Q: Which surface of the target does this binder cover?

A: A mostly helical face of Cmr5, the CRISPR type III-B/RAMP module-associated protein from Ligilactobacillus agilis, where aromatic and aliphatic side chains lie among polar and charged ones. All structures and binding outcomes here are computed predictions, not measurements.

Q: The target sequence is: MEIKHSGHKETFQKSEIFYETCQRLDVNVIALVKLQTAIQASNNARDVKTFRKILQETMLGVLYLTKFRDALLDELKQANNGAYRCLAQSLHDRPKELYSTLNEFKSWIDKLTASQN

The starting minibinder, 68 residues long, is: NEYDLSPEERKKHLIDFIDDALNSGEVTSEEQREALRETRERVKEADYISSKGIIKIYLMVMKYMLNR

The predicted pose of the binder on its target:
């Protein structure tokens, strides 16, 4: 009956914010997938401009996510708890996974626009 | 490296976390207890648990622990 309420509650609230931020960034990734499909079909210049804007905004969002994660990880290290270590690994890995996906989009759009010249 | 848990270590920690919640006396809803048991079995059977999946499981367990 003794889970440390204050420590668990604060970690829970911060983990919720992290997860919700990830979900908002996932919405942007879905938009990028849809724009990628439209660009492949018609190569519309307006769609390319929108794609690059969303891509840049999403990359900035991942930067913010990384800074927030670093603060949360400092708290989790002090707990030295198996569940917190598992959470810490996921918090460490999630921004990397998003950034890897975004870099793939960037490489694709850069190649596409370079080939048009 | 403290962020380099093996798949087996991740499963063990998640299963232990779920079991701690079930044994805590803090999760009294049978519906929530059954959801935790189902989640535990999915973790045991999974070949891989994504980073998003781990965060989701953590939040589920803590939500049930905090909402008496």
């Amino acid at each position: 009956m003794e889970i440390k309420h204050s420590g668990h509650k604060e970690t829970f609230q911060k983990s919720e914010i992290f997860y919700e931020t990830c979900q908002r960034l996932d919405v942007n990734v879905i938009a990028l997938v849809k724009l990628q499909t439209a660009i492949q079909a018609s190569n519309n210049a307006r769609d390319v401009k929108t794609f690059r804007k969303i891509l840049q905004e999403t990359m900035l969002g991942v930067l913010y996510l990384t800074k927030f994660r670093d603060a949360l990880l400092d708290e989790l290290k002090q707990a030295n708890n198996g569940a917190y270590r598992c959470l810490a690994q996921s918090l460490h890995d999630r921004p990397k996974e998003l950034y890897s996906t975004l870099n793939e989009f960037k490489s694709w759009i850069d190649k596409l626009t370079a080939s048009q010249n | 490296n403290e962020y380099d848990l093996s798949p087996e270590e991740r499963k063990k920690h998640l299963i232990d976390f779920i079991d701690d919640a079930l044994n805590s006396g803090e999760v009294t809803s049978e519906e929530q207890r059954e959801a935790l048991r189902e989640t535990r079995e999915r973790v045991k059977e999974a070949d891989y648990i994504s980073s998003k999946g781990i965060i989701k499981i953590y939040l589920m367990v803590m939500k049930y622990m905090l909402n008496r």

How do they meet?

A: The binder's third helix lies against target F12, Y19, L87 and S90. Its first helix touches target G82, A83 and C86, while its opening loop runs past target R85, Q89 and H92.

Q: The first candidate is I49->V. What does that do?

A: Binder I49 sits in a loop with no lasting contact with the target. Predicted affinity is essentially unchanged. Valine makes no steady contact either, which probably explains why removing a carbon matters so little. The starting design stays.

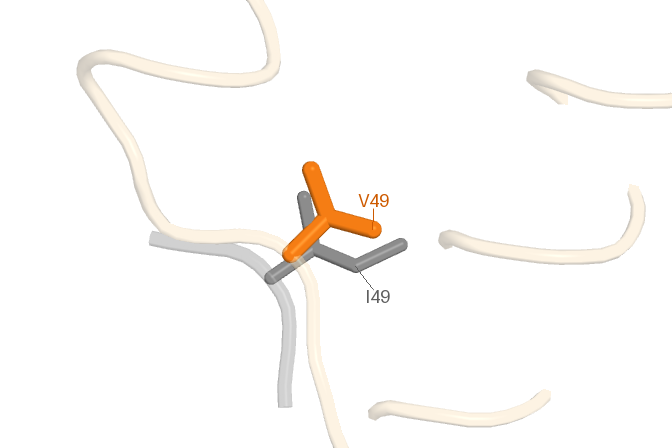
I49->V, with no target residue near enough to draw; close-ups show old side chains in gray, new ones in orange and target residues in blue. Here and below, any dashes link polar atoms that lie close in one sampled model; the text follows the consensus of the predictions, so the two can differ.

Q: What about M62->N?

A: Binder M62, in the third helix, rests against target H8 and F12. The change is a predicted loss and is dropped. The model cannot place this binder reliably, so the new contacts are unknown, but a short polar amide is plausibly a poor substitute for methionine beside an aromatic ring.

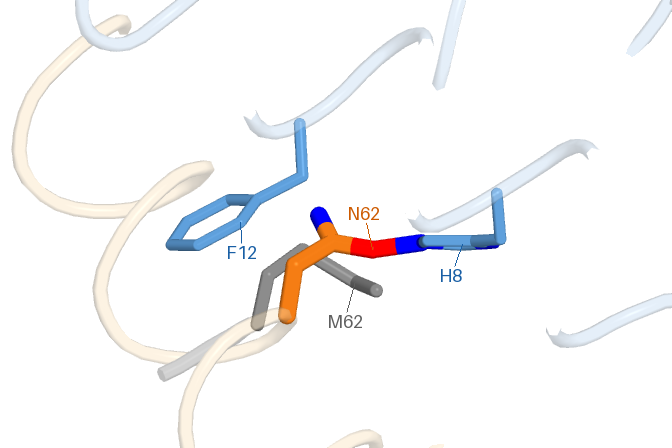
M62->N beside target H8 and F12.

Q: And H13->Y, in the first helix?

A: Binder H13 touches target G82. By the model, the candidate is about as likely to bind as before. Tyrosine keeps that contact, reaches target C86 and hydrogen bonds to target R85. These additions bring no clear benefit, and histidine stays.

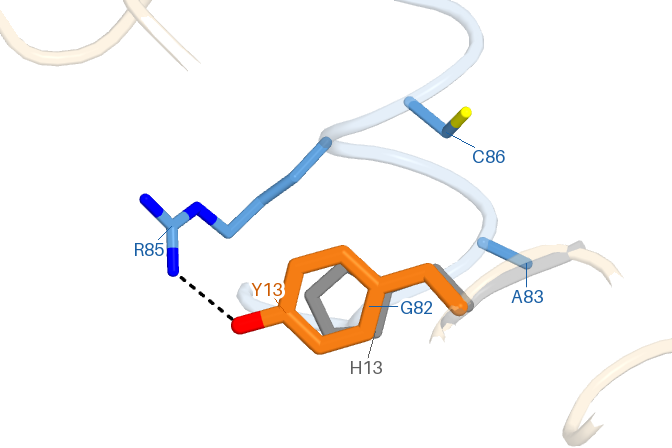
H13->Y with target G82, A83, R85 and C86.

Q: How does S51->N fare?

A: Binder S51, in the third helix, meets target S90 through packing and a backbone hydrogen bond, and also hydrogen bonds to target E97. Predicted affinity increases, making this the best design so far. Asparagine hydrogen bonds to both and lies against target S90, R94 and E97, while binder I55 picks up target L91. The longer amide, able to donate and accept hydrogen bonds, probably fits this polar patch better.

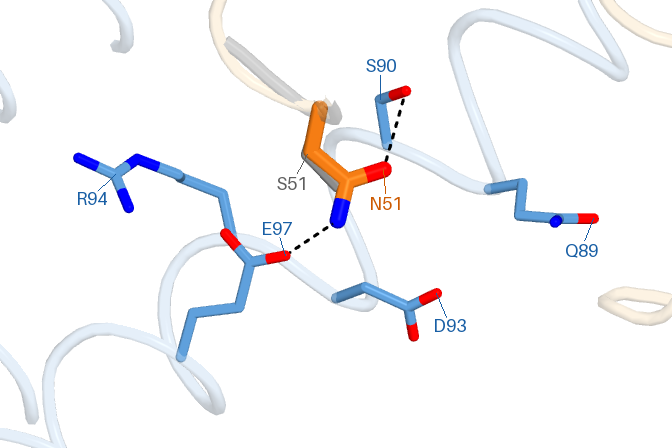
S51->N among target S90, D93, R94 and E97.

Q: With N51 carried forward, what comes of H13->Q/N51->L?

A: Binder H13 touches target G82, and N51 bonds to target S90 and E97. The pair brings a large predicted loss and is discarded. No dependable pose emerges. Leucine's side chain cannot form hydrogen bonds, which makes it a natural suspect, but its effect cannot be separated from the glutamine's.

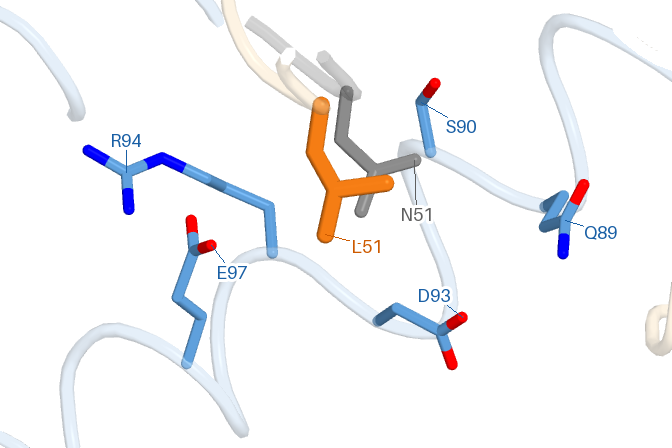
N51->L near target S90, R94 and E97.

Q: What happens with M62->K?

A: In the best design so far, binder M62 lies against target I3 and F12. Lysine is predicted to destabilize the complex and is not kept. It still touches F12 but loses I3, and other binder contacts with target M1 and I3 disappear. Its charged tip is probably unwelcome among these nonpolar groups.

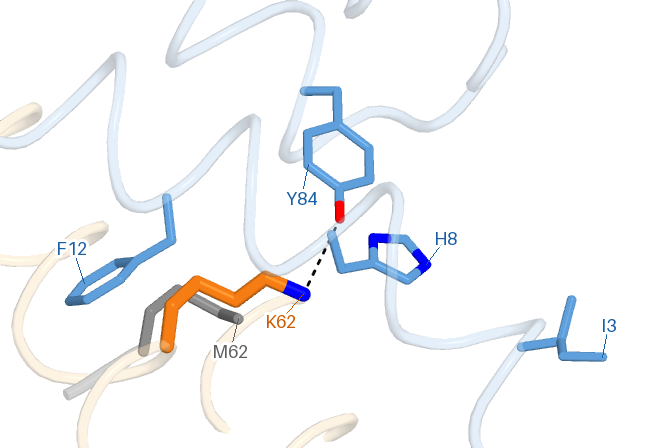
M62->K with target I3, H8, F12 and Y84.

Q: What does S29->D do?

A: Binder S29 is a loop residue with no steady partner on the target. Predicted affinity holds level. Aspartate finds no partner either, so the charge seems too remote to matter, and serine is retained.

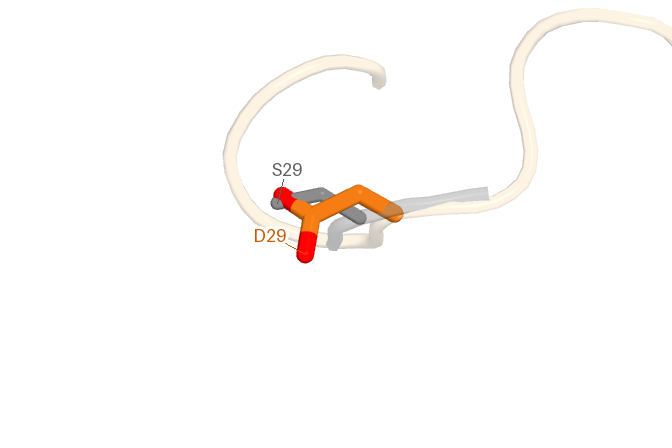
S29->D, with no target residue close enough to show.

Q: How about E2->K/Y3->L, in the opening loop?

A: Binder E2 forms a salt bridge with target K77, and Y3 lies on target A88, Q89 and H92. This candidate is less likely to bind, by the model, and is set aside. Lysine has no stable contact, and leucine keeps A88 and Q89 but loses H92. Reversing the charge and removing the ring could each contribute.

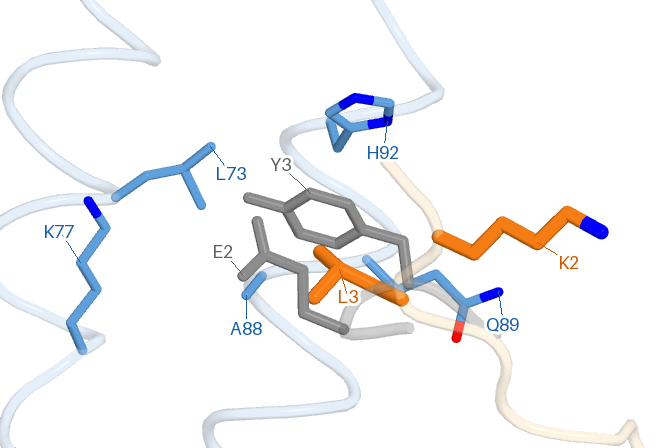
E2->K/Y3->L with target L73, K77, A88, Q89 and H92.

Q: And D4->N/R68->Q, at opposite ends of the binder?

A: Binder D4 makes a backbone hydrogen bond to target Q89, while R68 sits near target K9, another positive charge. The result is a predicted gain, and both changes join the best design so far. Asparagine preserves the backbone bond, and glutamine only grazes target K9 and F12. Relief of charge repulsion is a plausible reason, though neither change is tested alone.

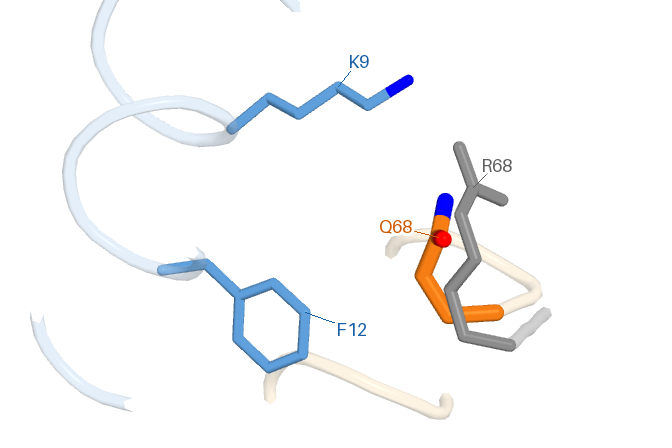
R68->Q beside target K9 and F12.

Q: What does M62->K do on this new background?

A: Binder M62 still contacts target I3 and F12. This time predicted affinity decreases sharply, so methionine stays. Lysine again holds only F12, and binder Y58 loses target S15. That supports a need for a nonpolar side chain, although the contacts do not clearly explain the larger penalty.

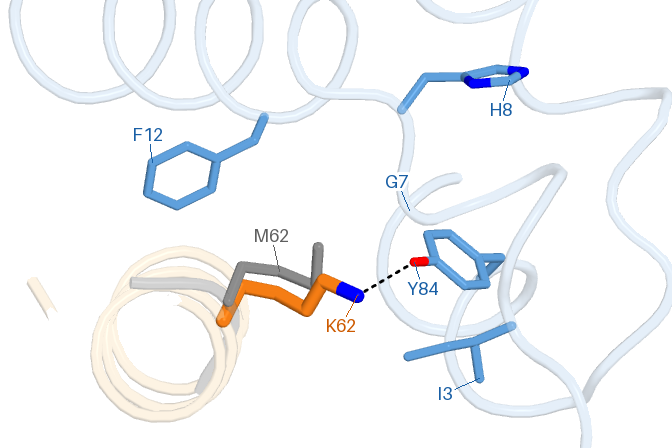
M62->K among target I3, G7, H8, F12 and Y84.

Q: What is the prediction for L5->W?

A: Binder L5, in the opening loop, nestles against target R85, C86 and Q89, with a backbone hydrogen bond to Q89. The change is predicted to destabilize the complex greatly and is dropped. Tryptophan keeps the bond but no longer packs against Q89. Binder N4 also loses its bond to Q89, and binder Y3 leaves target L73, suggesting that the bulky ring displaces the loop.

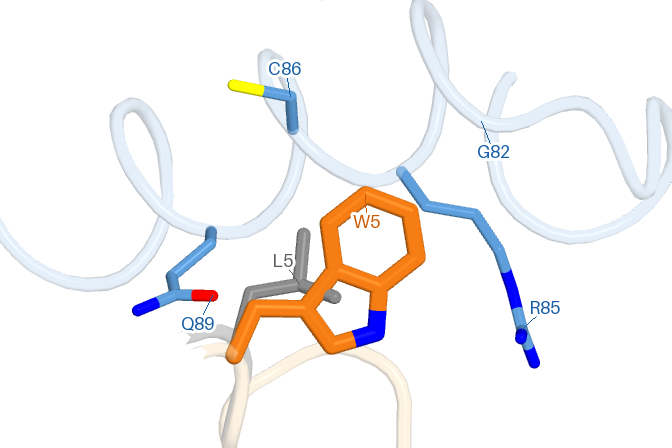
L5->W with target G82, R85, C86 and Q89.

Q: What follows from N51->R/K63->E?

A: Binder N51 bonds to target S90 and E97, and K63, further along the third helix, leans on target F12. By the model, binding becomes far less likely, and neither change is kept. The pose is too uncertain to read. Arginine may be too long for the site or be repelled by target R94, but the glutamate could also be responsible.

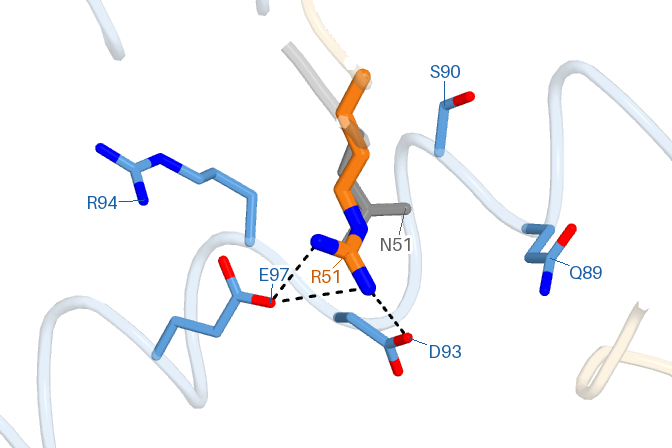
N51->R near target S90, D93, R94 and E97.

Q: And N51->D by itself?

A: It replaces the amide that bonds to target S90 and E97 with a carboxylate of nearly the same shape. The predicted loss is large, so asparagine remains. There is no trustworthy pose to inspect, but aspartate lacks the amide's hydrogen bond donor and would probably repel E97.

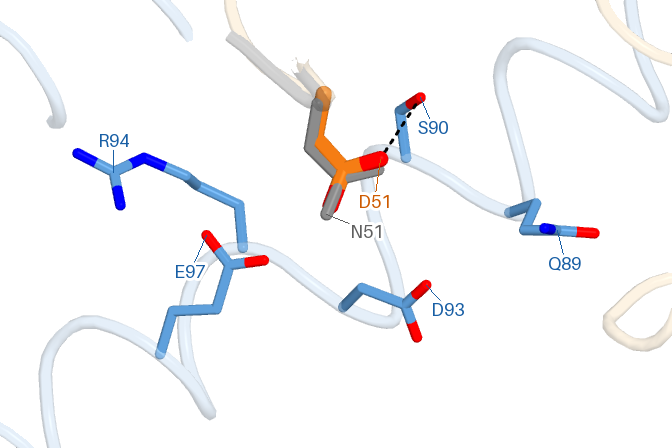
N51->D with target Q89, S90, D93, R94 and E97.

Q: How does M62->V compare with the best design so far?

A: Binder M62 spans target I3 and F12. Predicted affinity decreases, and the change is left behind. Valine touches only F12. Being nonpolar is apparently not enough: taken with asparagine and lysine, this suggests that the site favors a side chain that is both long and hydrophobic.

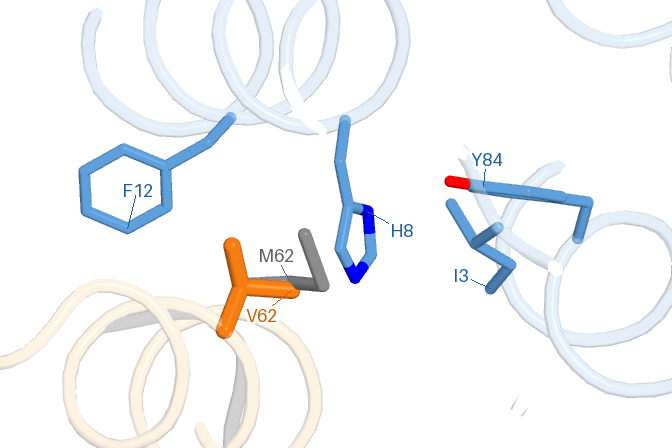
M62->V beside target I3, H8, F12 and Y84.

Q: What about M65->E, a helical turn away?

A: Binder M65 rests on target I3. The change gives a large predicted gain and becomes part of the best design so far. Glutamate hydrogen bonds to target H8, which binder F17 now touches too. Binder H13 shifts from target G82 to R85 and C86, while binder Y58 loses target S15 and Y84. A polar partner for H8 may be the benefit, though the wider rearrangement could contribute.

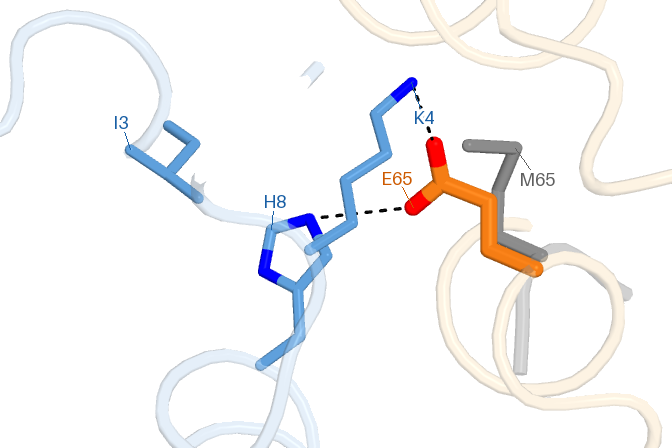
M65->E with target I3, K4 and H8.

Q: With E65 in place, what does L59->H/K63->S do?

A: Binder L59, in the third helix, sits among target F12, S15, E16 and Y19, and K63 also covers F12. Predicted affinity decreases steeply, and the pair is rejected. Histidine hydrogen bonds to S15 but loses E16, and serine scarcely reaches F12. The new bonding probably cannot repay poorer nonpolar cover of the aromatic rings, though each change's share is unknown.

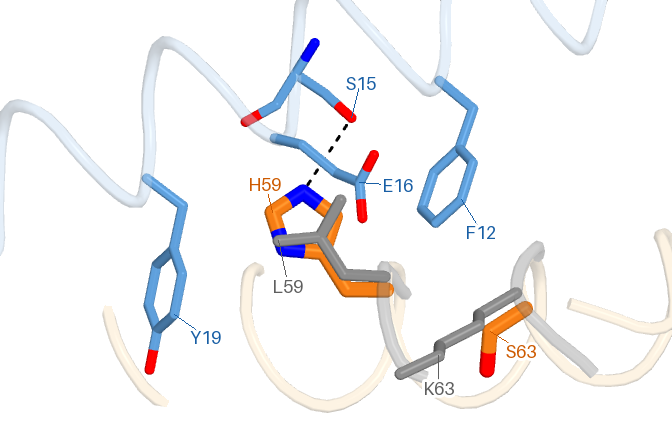
L59->H/K63->S against target F12, S15, E16 and Y19.

Q: How does E2->W/L5->E turn out?

A: Binder E2 pairs with target K77, and L5 lies against target R85, C86 and Q89. Together the changes are predicted to destabilize the complex, so neither is adopted. Tryptophan spreads over target L76, K77, N80, R85 and A88, and the new glutamate forms a salt bridge with R85. However, the K77 salt bridge, leucine's packing against C86 and Q89, and binder N4's backbone bond are gone, which may outweigh the additions.

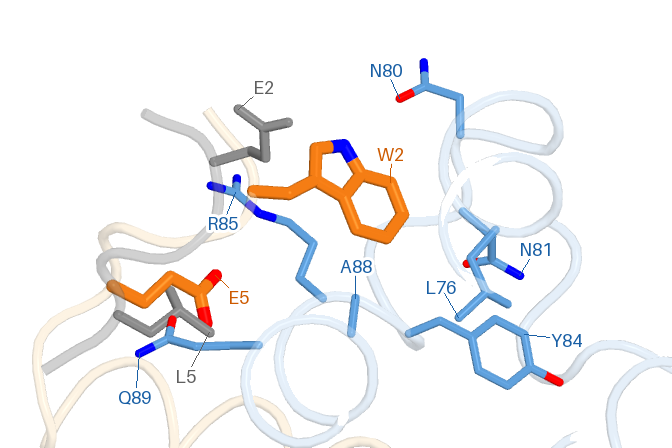
E2->W/L5->E with target L76, N80, R85, A88 and Q89.

Q: What does N51->D do now that the binder carries E65?

A: Binder N51 still bonds to target S90 and E97. The outcome is again a predicted loss, though less severe than before. Aspartate keeps the bond to S90, loses the one to E97 and sits near the negative charges of target D93 and E97. That supports repulsion as the reason, and asparagine stays.

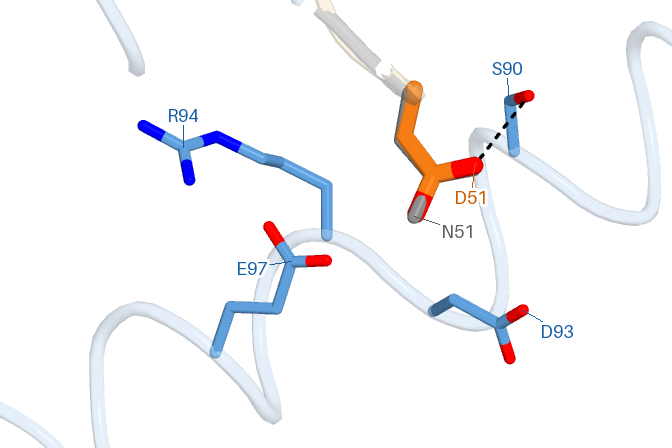
N51->D beside target S90, D93, R94 and E97.

Q: Which design is best overall?

A: The one carrying D4->N/S51->N/M65->E/R68->Q. It shows a large predicted gain over the start, and its interface is modelled with confidence. Its sequence is: NEYNLSPEERKKHLIDFIDDALNSGEVTSEEQREALRETRERVKEADYISNKGIIKIYLMVMKYELNQ

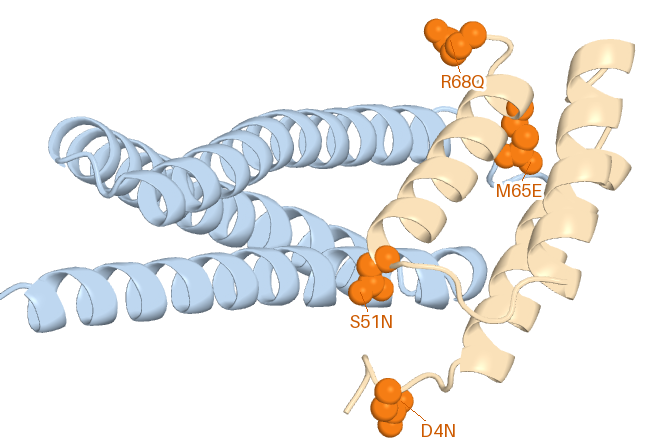
The whole final complex, with the target in pale blue, the binder in pale orange and side chains that differ from the start as orange spheres.

Q: So what does this target want from a binder?

A: The predictions favor a helix with a hydrophobic middle and well-matched polar ends. Binder I54, I55, Y58, L59, M62 and L66 cover the surface around target F12, Y19, C86 and L87, and position 62 does best with long, nonpolar methionine. At one end, binder position 51 favors a neutral amide that bonds to target S90 and E97. At the other, position 65 favors glutamate facing target H8.

In the binder's opening loop, the favored arrangement has an acid at 2 for target K77, an aromatic ring at 3 for target H92, leucine at 5 and backbone bonds to target Q89. The evidence for positions 2 and 3 comes from paired changes, as does that for keeping binder L59 and K63 and for removing the charges at 4 and 68.

The predictions argue against an acid at binder position 51, a short or charged side chain at 62, and tryptophan's bulk at 5. They also give little reason to trade established nonpolar packing for an extra hydrogen bond or salt bridge.